A tryptophan in a loop near the start of the chain is the landmark of this site, with hydrophobic strands on one side and a charged helix end close by. The target is a DUF695 domain-containing protein from Bacteroidota, and the binder is an 88-residue minibinder. Structures and binding outcomes here were all computed from modeled complexes of the two proteins; nothing was measured.

Target sequence: MKIQNHWFEDGPILPIEFTRISSDNRVTLIIDKEAKPIRTLWALMNCTDIDEAKNSLIEREGVKKDSLIHFVNQKDNVTDEIQVEIQNWLKEKNIDSAIWTGLSFSAKTDNERPSVVKIIAHLNEIEHNERQLAEEYIRKAPRQIDTEYRRQIEKEFGWKPID

Starting design: QRYQDAMIMFYPPSNYNSGNYGSGGAIAMAEAWLEMLRDMLEELSDQEAAAAGEVDEEAIEERRQQREFLERNYEETSEELRRLQAQQ

The tryptophan is the target's W7. In the starting design, the binder's M9, P12, Y16, M29 and A32 all packed against it. Binder residues 4 to 9 formed a strand that paired, backbone to backbone, with two stretches of the target: L41 to M45, and D96 to I99. Binder F10 sat over L14, I16, L29 and I31, and binder helix 2 ran past R20, R26, L68 and T101. Each design below changed the template, meaning the best design so far.

## Design 1: E31S

E31 sat on binder helix 2 and had no steady contact with the target. The substitution swapped a charged side chain for a small polar one. If you made E31S in this binder, predicted binding stayed about where it was, and the template was kept. S31 had no steady contact either, which probably explains the small effect.

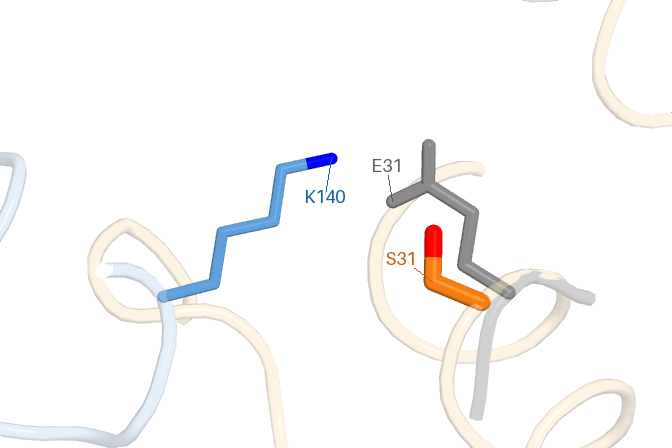
Close-up of E31S, with the old side chain in gray, the new one in orange and target residue K140 in blue. Throughout, dashed lines are the polar contacts of just the one model drawn; the text follows the consensus of the predictions, so the two can differ.

## Design 2: D39V/D46Y

Both positions were on binder helix 2. D39 hydrogen-bonded to T101 of the target and packed on T101 and L103, while D46 formed a salt bridge with R20. What D39V/D46Y did to predicted binding, relative to the template, was reduce it, so the template stayed. V39 only grazed R26 and L103, and Y46 found no steady partner. The likely reason is that neither new side chain carries the negative charge that suits this arginine-bearing surface, though the pair can't be separated.

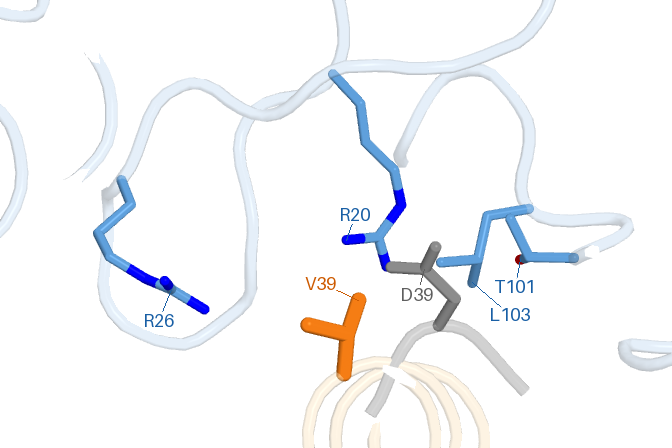
Close-up of D39V beside target residues R20, R26, T101 and L103.

## Design 3: N17G

N17, on binder helix 1, made only faint contact with the target's E9. The substitution removed its side chain altogether. By the model's reckoning, the N17G variant was about as good a binder as the template, which was kept. G17 had no steady contact, so there was probably little at this position to lose.

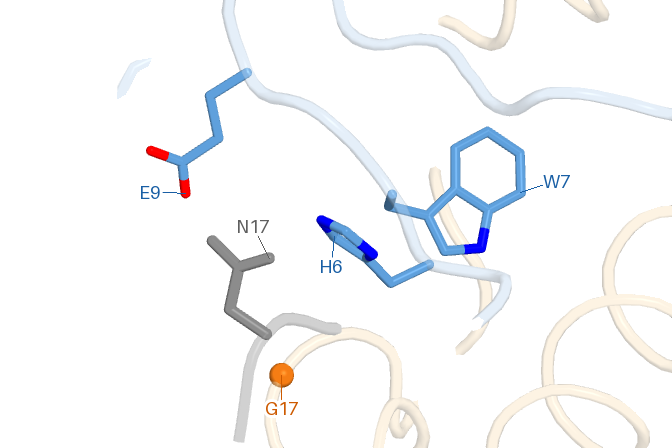
Close-up of N17G near target residues H6, W7 and E9.

## Design 4: M29I/E62S

M29, on binder helix 2, packed on N5 and W7 of the target. E62, on helix 3, formed a salt bridge with K64. As a variant of the template, M29I/E62S was a far stronger predicted binder, and it became the new template. I29 packed on I3, H6, W7 and A43, while S62 barely reached K64. The whole pose also shifted, bringing binder Y3 onto A53 and L57. The wider hydrophobic contact of I29 may have helped, but the two substitutions were not tested apart.

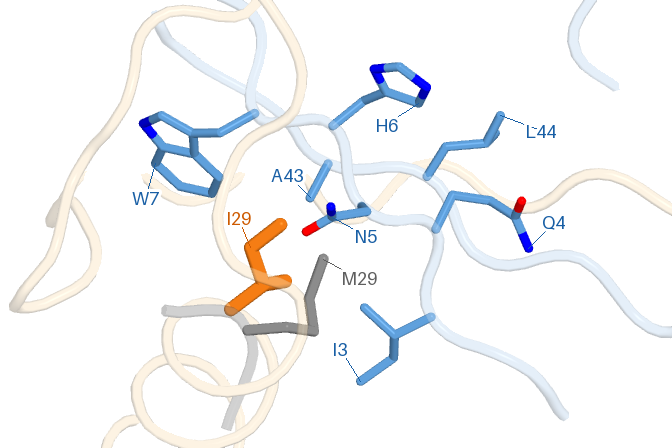
Close-up of M29I with target residues I3, Q4, N5, H6, W7, A43 and L44.

## Design 5: E76F

E76, on binder helix 3, lay at the edge of the interface and just brushed M1 of the target. With E76F in place, predicted binding was about the same as for the template, which was kept. F76 packed on D49 and I50, but binder Y3 lost its packing on A53 and L57 and its hydrogen bond to S97. The new aromatic contact was perhaps offset by those losses.

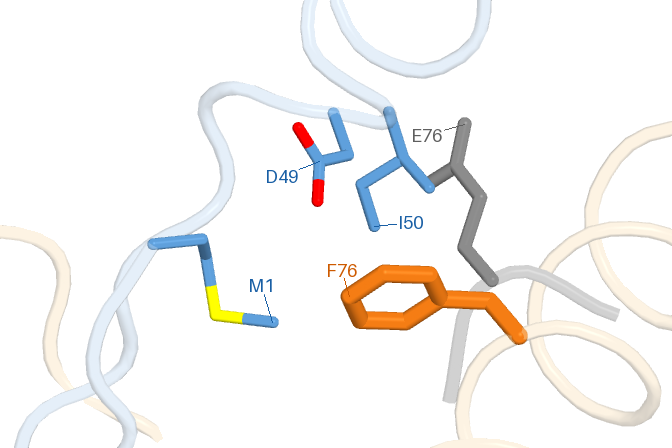
Close-up of E76F with target residues M1, D49 and I50.

## Design 6: Y11N/S14A/A28S

Y11, in the loop after the binder's strand, packed on the target's Y137. S14, in the same loop, barely met K140, and A28, on helix 2, had no steady contact. If you made Y11N/S14A/A28S in this binder, predicted binding went up, and the variant became the new template. N11 packed on L29, Y137, K140 and A141, and its side chain hydrogen-bonded to the backbone of Y137 and A141. S28 hydrogen-bonded to W7, while A14 still barely met K140. The new polar contacts of N11 and S28 are plausible contributors, but the three substitutions came together.

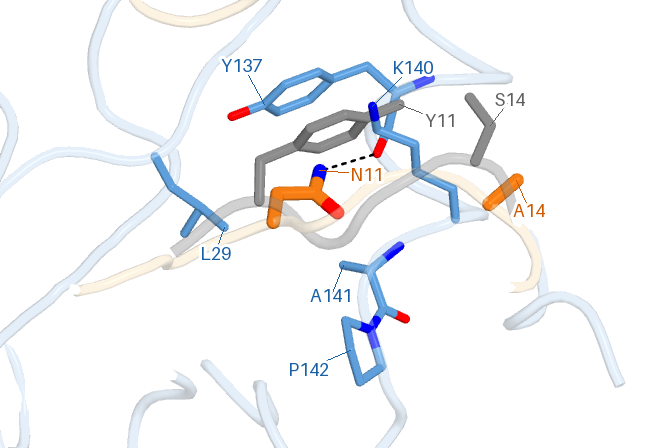
Close-up of Y11N and S14A with target residues L29, Y137, K140, A141 and P142.

## Design 7: D5A

D5 sat in the binder's strand. It paired with M45 of the target through its backbone, packed on M45, and hydrogen-bonded to S97. What D5A did to predicted binding, relative to the template, was essentially nothing, and the template was kept. A5 lost the packing and the bond to S97 but kept the backbone pairing with M45. That retained pairing may be the part that matters here.

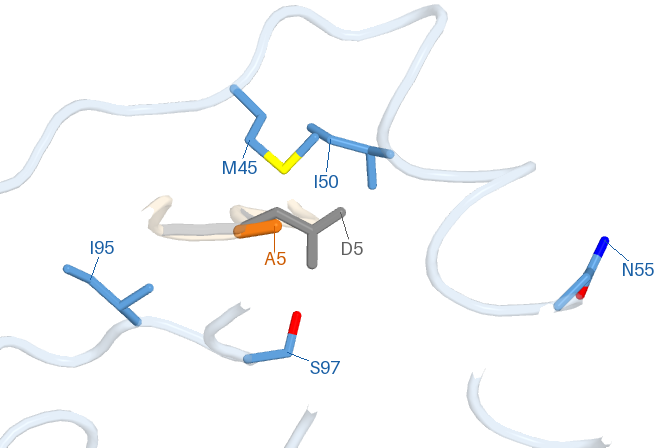
Close-up of D5A with target residues M45, I50, N55, I95 and S97.

## Design 8: E42D

E42, on binder helix 2, lay uncomfortably close to a like charge, D24 of the target. The substitution kept the negative charge on a shorter side chain. By the model's reckoning, the E42D variant was about as good a binder as the template, which was kept. D42 formed a salt bridge with R20 and hydrogen bonds with S23, but binder D39 lost its salt bridge with R26. One charge contact may simply have been traded for another.

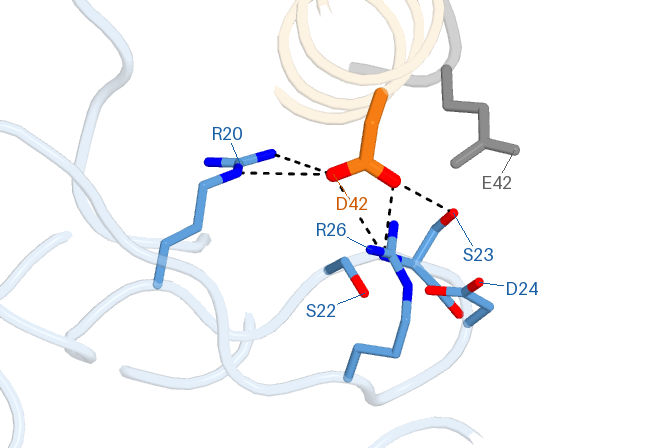
Close-up of E42D with target residues R20, S22, S23, D24 and R26.

## Design 9: L44R

L44, further along binder helix 2, packed on L68 of the target. As a variant of the template, L44R was an equally effective predicted binder, and the template was kept. R44 still packed on L68 and added a hydrogen bond from its side chain to the backbone of D66. Keeping the L68 contact probably made the change tolerable.

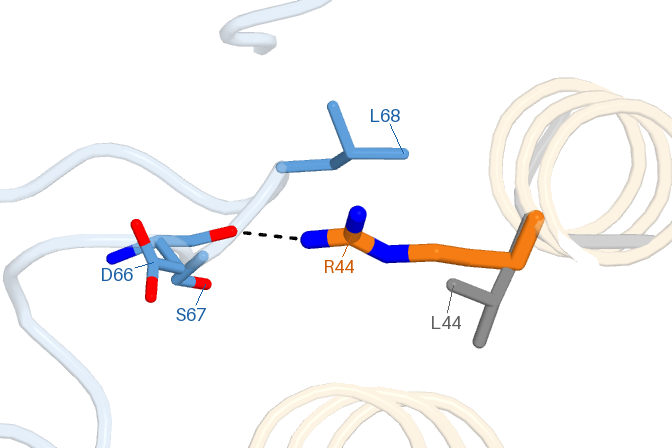
Close-up of L44R with target residues D66, S67 and L68.

## Design 10: Y16I/E43W

Y16, on binder helix 1, packed on W7, E9, L41 and P142 of the target and hydrogen-bonded to E9. E43, on helix 2, formed a salt bridge with R20 and packed on L68 and L103. With Y16I/E43W in place, predicted binding was weaker than for the template, which was kept. I16 held on to W7 and E9 but lost L41, P142 and the hydrogen bond. W43 kept L68 and L103 but lost the salt bridge. Both new side chains are nonpolar, so each gave up a polar contact, and the blame can't be divided.

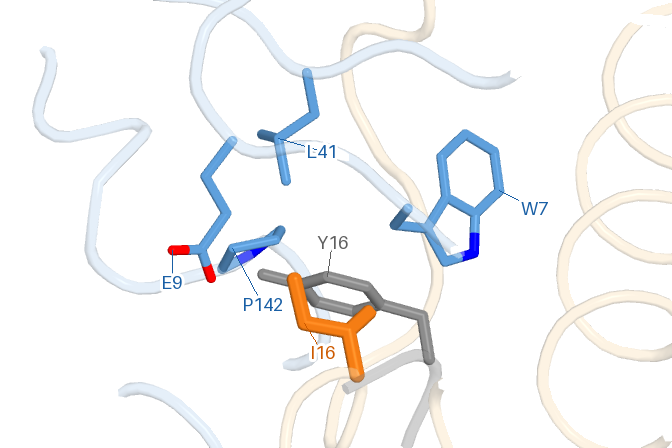
Close-up of Y16I with target residues W7, E9, L41 and P142.

## Design 11: A6P/E43D

A6, in the middle of the binder's strand, packed on W42, W89, I95 and A98 of the target and paired with S97 and I99 through its backbone. E43 was again the helix 2 residue bridging to R20. If you made A6P/E43D in this binder, predicted binding went down sharply, and the template was kept. D43 retained the contacts of E43. P6 kept the packing but lost the backbone pairing with S97. Proline has no backbone N–H to offer a strand, which makes it the likelier culprit, though it was not tested alone.

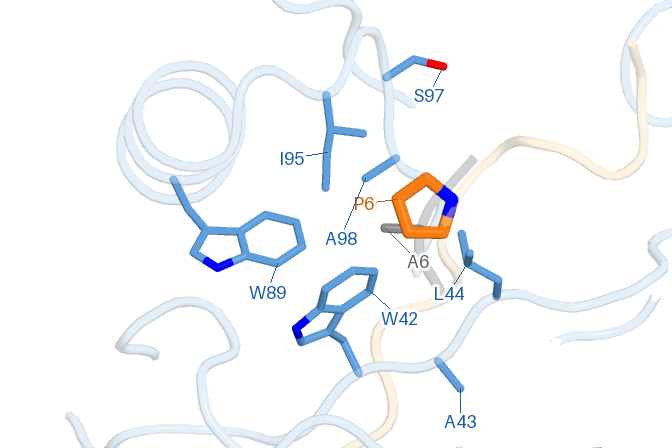
Close-up of A6P with target residues W42, A43, L44, W89, I95, S97 and A98.

## Design 12: M7L

M7, next along the binder's strand, paired with A43 of the target through its backbone and packed on M45 and I99. The substitution exchanged one hydrophobic side chain for another. What M7L did to predicted binding, relative to the template, was improve it, and it became the new template. L7 kept the pairing and the M45 contact but not I99, which binder D5 now touched. N11 also gained hydrogen bonds to K140. The contacts of L7 itself don't explain the gain.

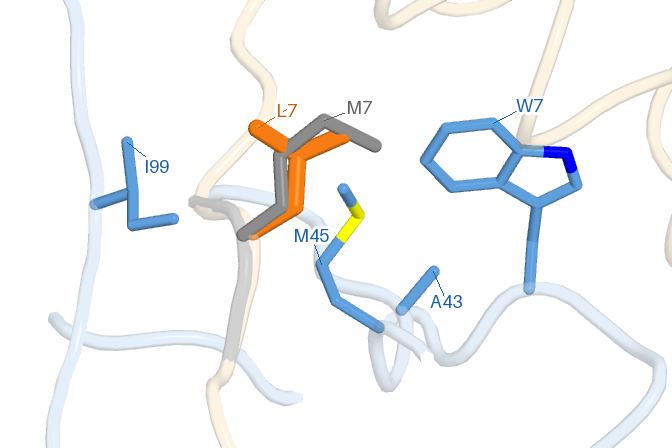
Close-up of M7L with target residues W7, A43, M45 and I99.

## Design 13: A6Q/N11F

A6 still sat among W42, W89, I95 and A98 of the target, paired with S97 and I99. N11 packed on L29, Y137, K140 and A141 and hydrogen-bonded around Y137, K140 and A141. By the model's reckoning, the A6Q/N11F variant was a weaker binder than the template, which was kept. The pose shifted: Q6 packed on L44 without its former pairing, and F11 moved onto I16, L29, I30, I31 and T101. A long polar side chain probably suits the hydrophobic surroundings of A6 poorly, but F11 had also lost N11's hydrogen bonds.

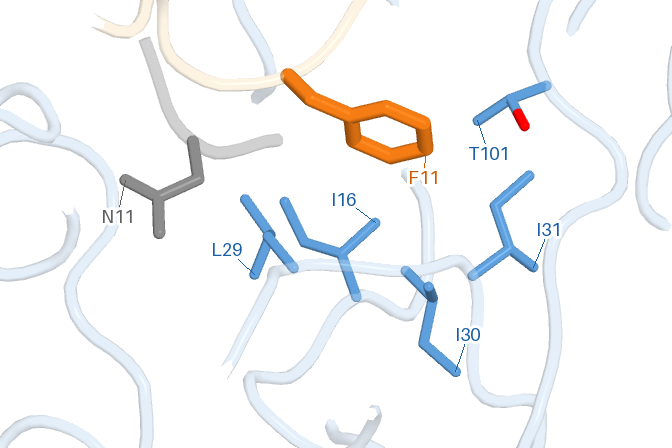
Close-up of N11F, with the old binder laid onto the new pose, beside target residues I16, L29, I30, I31 and T101.

## Design 14: Y3D

Y3, just ahead of the binder's strand, packed on C47, A53 and D96 of the target and hydrogen-bonded to N73 and S97. As a variant of the template, Y3D was a weaker predicted binder, and the template was kept. D3 touched only D96, another negative charge. Repulsion there, along with the lost aromatic contact, is the probable reason.

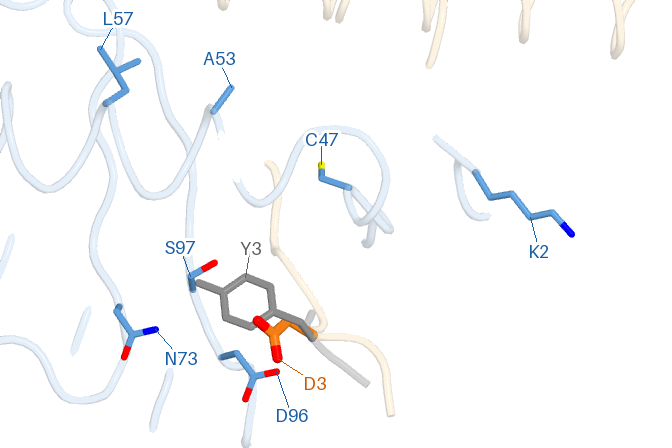
Close-up of Y3D with target residues K2, C47, A53, L57, N73, D96 and S97.

## Design 15: A6K/A14R

A6 held the same strand position as before, and A14, in the loop before helix 1, barely met K140 of the target. With A6K/A14R in place, predicted binding was weaker than for the template, which was kept. The pose shifted again, leaving K6 on C47 without its pairing to S97 and I99. R14 only brushed E136 and K140. A charged lysine was probably a poor fit for A6's hydrophobic pocket, though R14 also put a positive charge near K140.

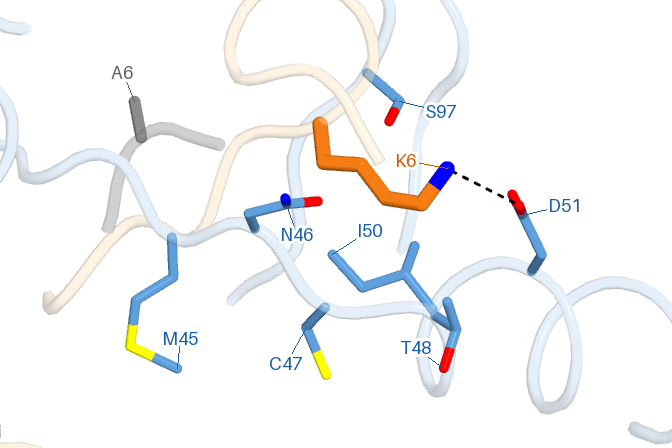
Close-up of A6K, with the old binder laid onto the new pose, beside target residues M45, N46, C47, T48, I50, D51 and S97.

## Design 16: L7M/N11Y/I29M

This design put back three residues of the starting design. L7 paired with A43 and packed on M45 of the target, N11 bonded around Y137, K140 and A141, and I29 packed on N5, W7 and A43. If you made L7M/N11Y/I29M in this binder, predicted binding went down by a large margin, and the template was kept. M7 regained I99, Y11 kept one side-chain hydrogen bond, to the backbone of Y137, and M29 lost A43. The lost polar contacts of N11 may be part of the reason, but the shares are unknown.

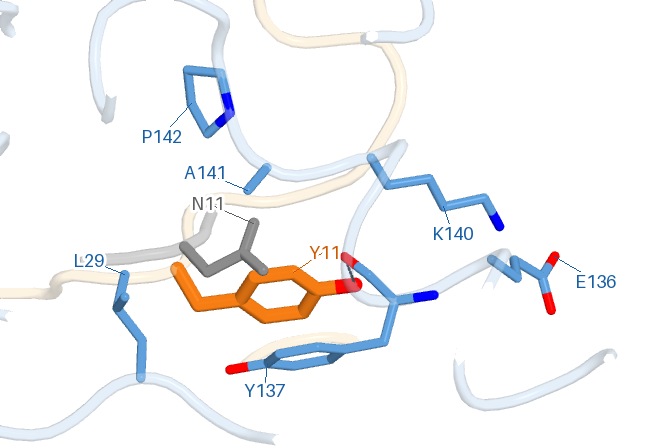
Close-up of N11Y with target residues L29, E136, Y137, K140, A141 and P142.

## Design 17: R2W/P12L/L70D

R2, near the start of the binder, barely met M1 and D96 of the target. P12, in the loop after the strand, packed on W7, L41 and P142, and its backbone hydrogen-bonded to K140. L70, on helix 3, only brushed I69. What R2W/P12L/L70D did to predicted binding, relative to the template, was reduce it, and the template was kept. W2 gained contacts with T48, D49 and I50, but L12 lost P142 and the bond to K140, and D70 barely met S67 and I69. The losses around P12 may have outweighed W2's gains, though nothing here isolates them.

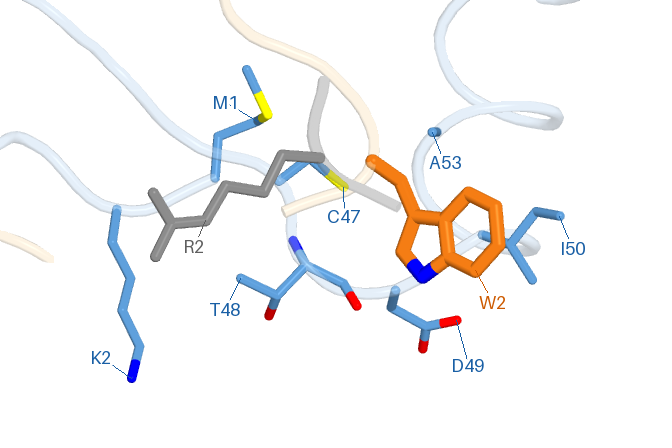
Close-up of R2W with target residues M1, K2, C47, T48, D49, I50 and A53.

## The best design and what the target wants

The best design overall was the M7L variant, which also carried Y11N, S14A, A28S, M29I and E62S. Its predicted binding was far stronger than that of the starting design.

Final design: QRYQDALIMFNPPANYNSGNYGSGGAISIAEAWLEMLRDMLEELSDQEAAAAGEVDEEAIESRRQQREFLERNYEETSEELRRLQAQQ

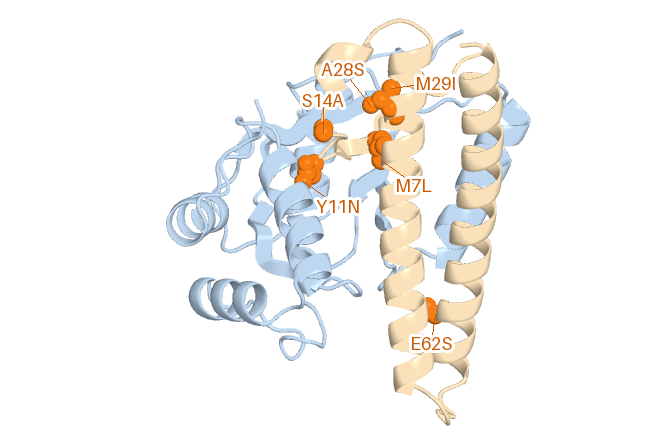
The whole final complex, with the target in pale blue, the binder in pale orange and the side chains that differ from the start as orange spheres.

The predictions favor a binder strand that pairs with the target on both sides, near A43 and near S97. Position 6 of the binder appears to need a small, nonpolar residue: alanine was kept, while proline, glutamine and lysine each appeared in weaker designs, always with a partner. Position 7 favored leucine over methionine, a result seen in isolation. Position 3 favored tyrosine; aspartate, tested alone beside D96, was worse.

Around W7, the predictions favor isoleucine at 29, tyrosine at 16 and proline at 12, and near Y137 and K140 they favor asparagine at 11. The evidence for all four comes from combined substitutions. Facing R20 and R26, acidic residues at 39, 43 and 46 look worth keeping, with the same caution.

Positions 5, 17, 31, 42, 44 and 76 each tolerated the one substitution tried, so they look like better places to vary. What to avoid is negative charge beside D96, long polar or charged side chains at position 6, and proline within the strand. New contacts alone are a poor guide: F76 and W2 both gained them, and neither design was predicted to bind better.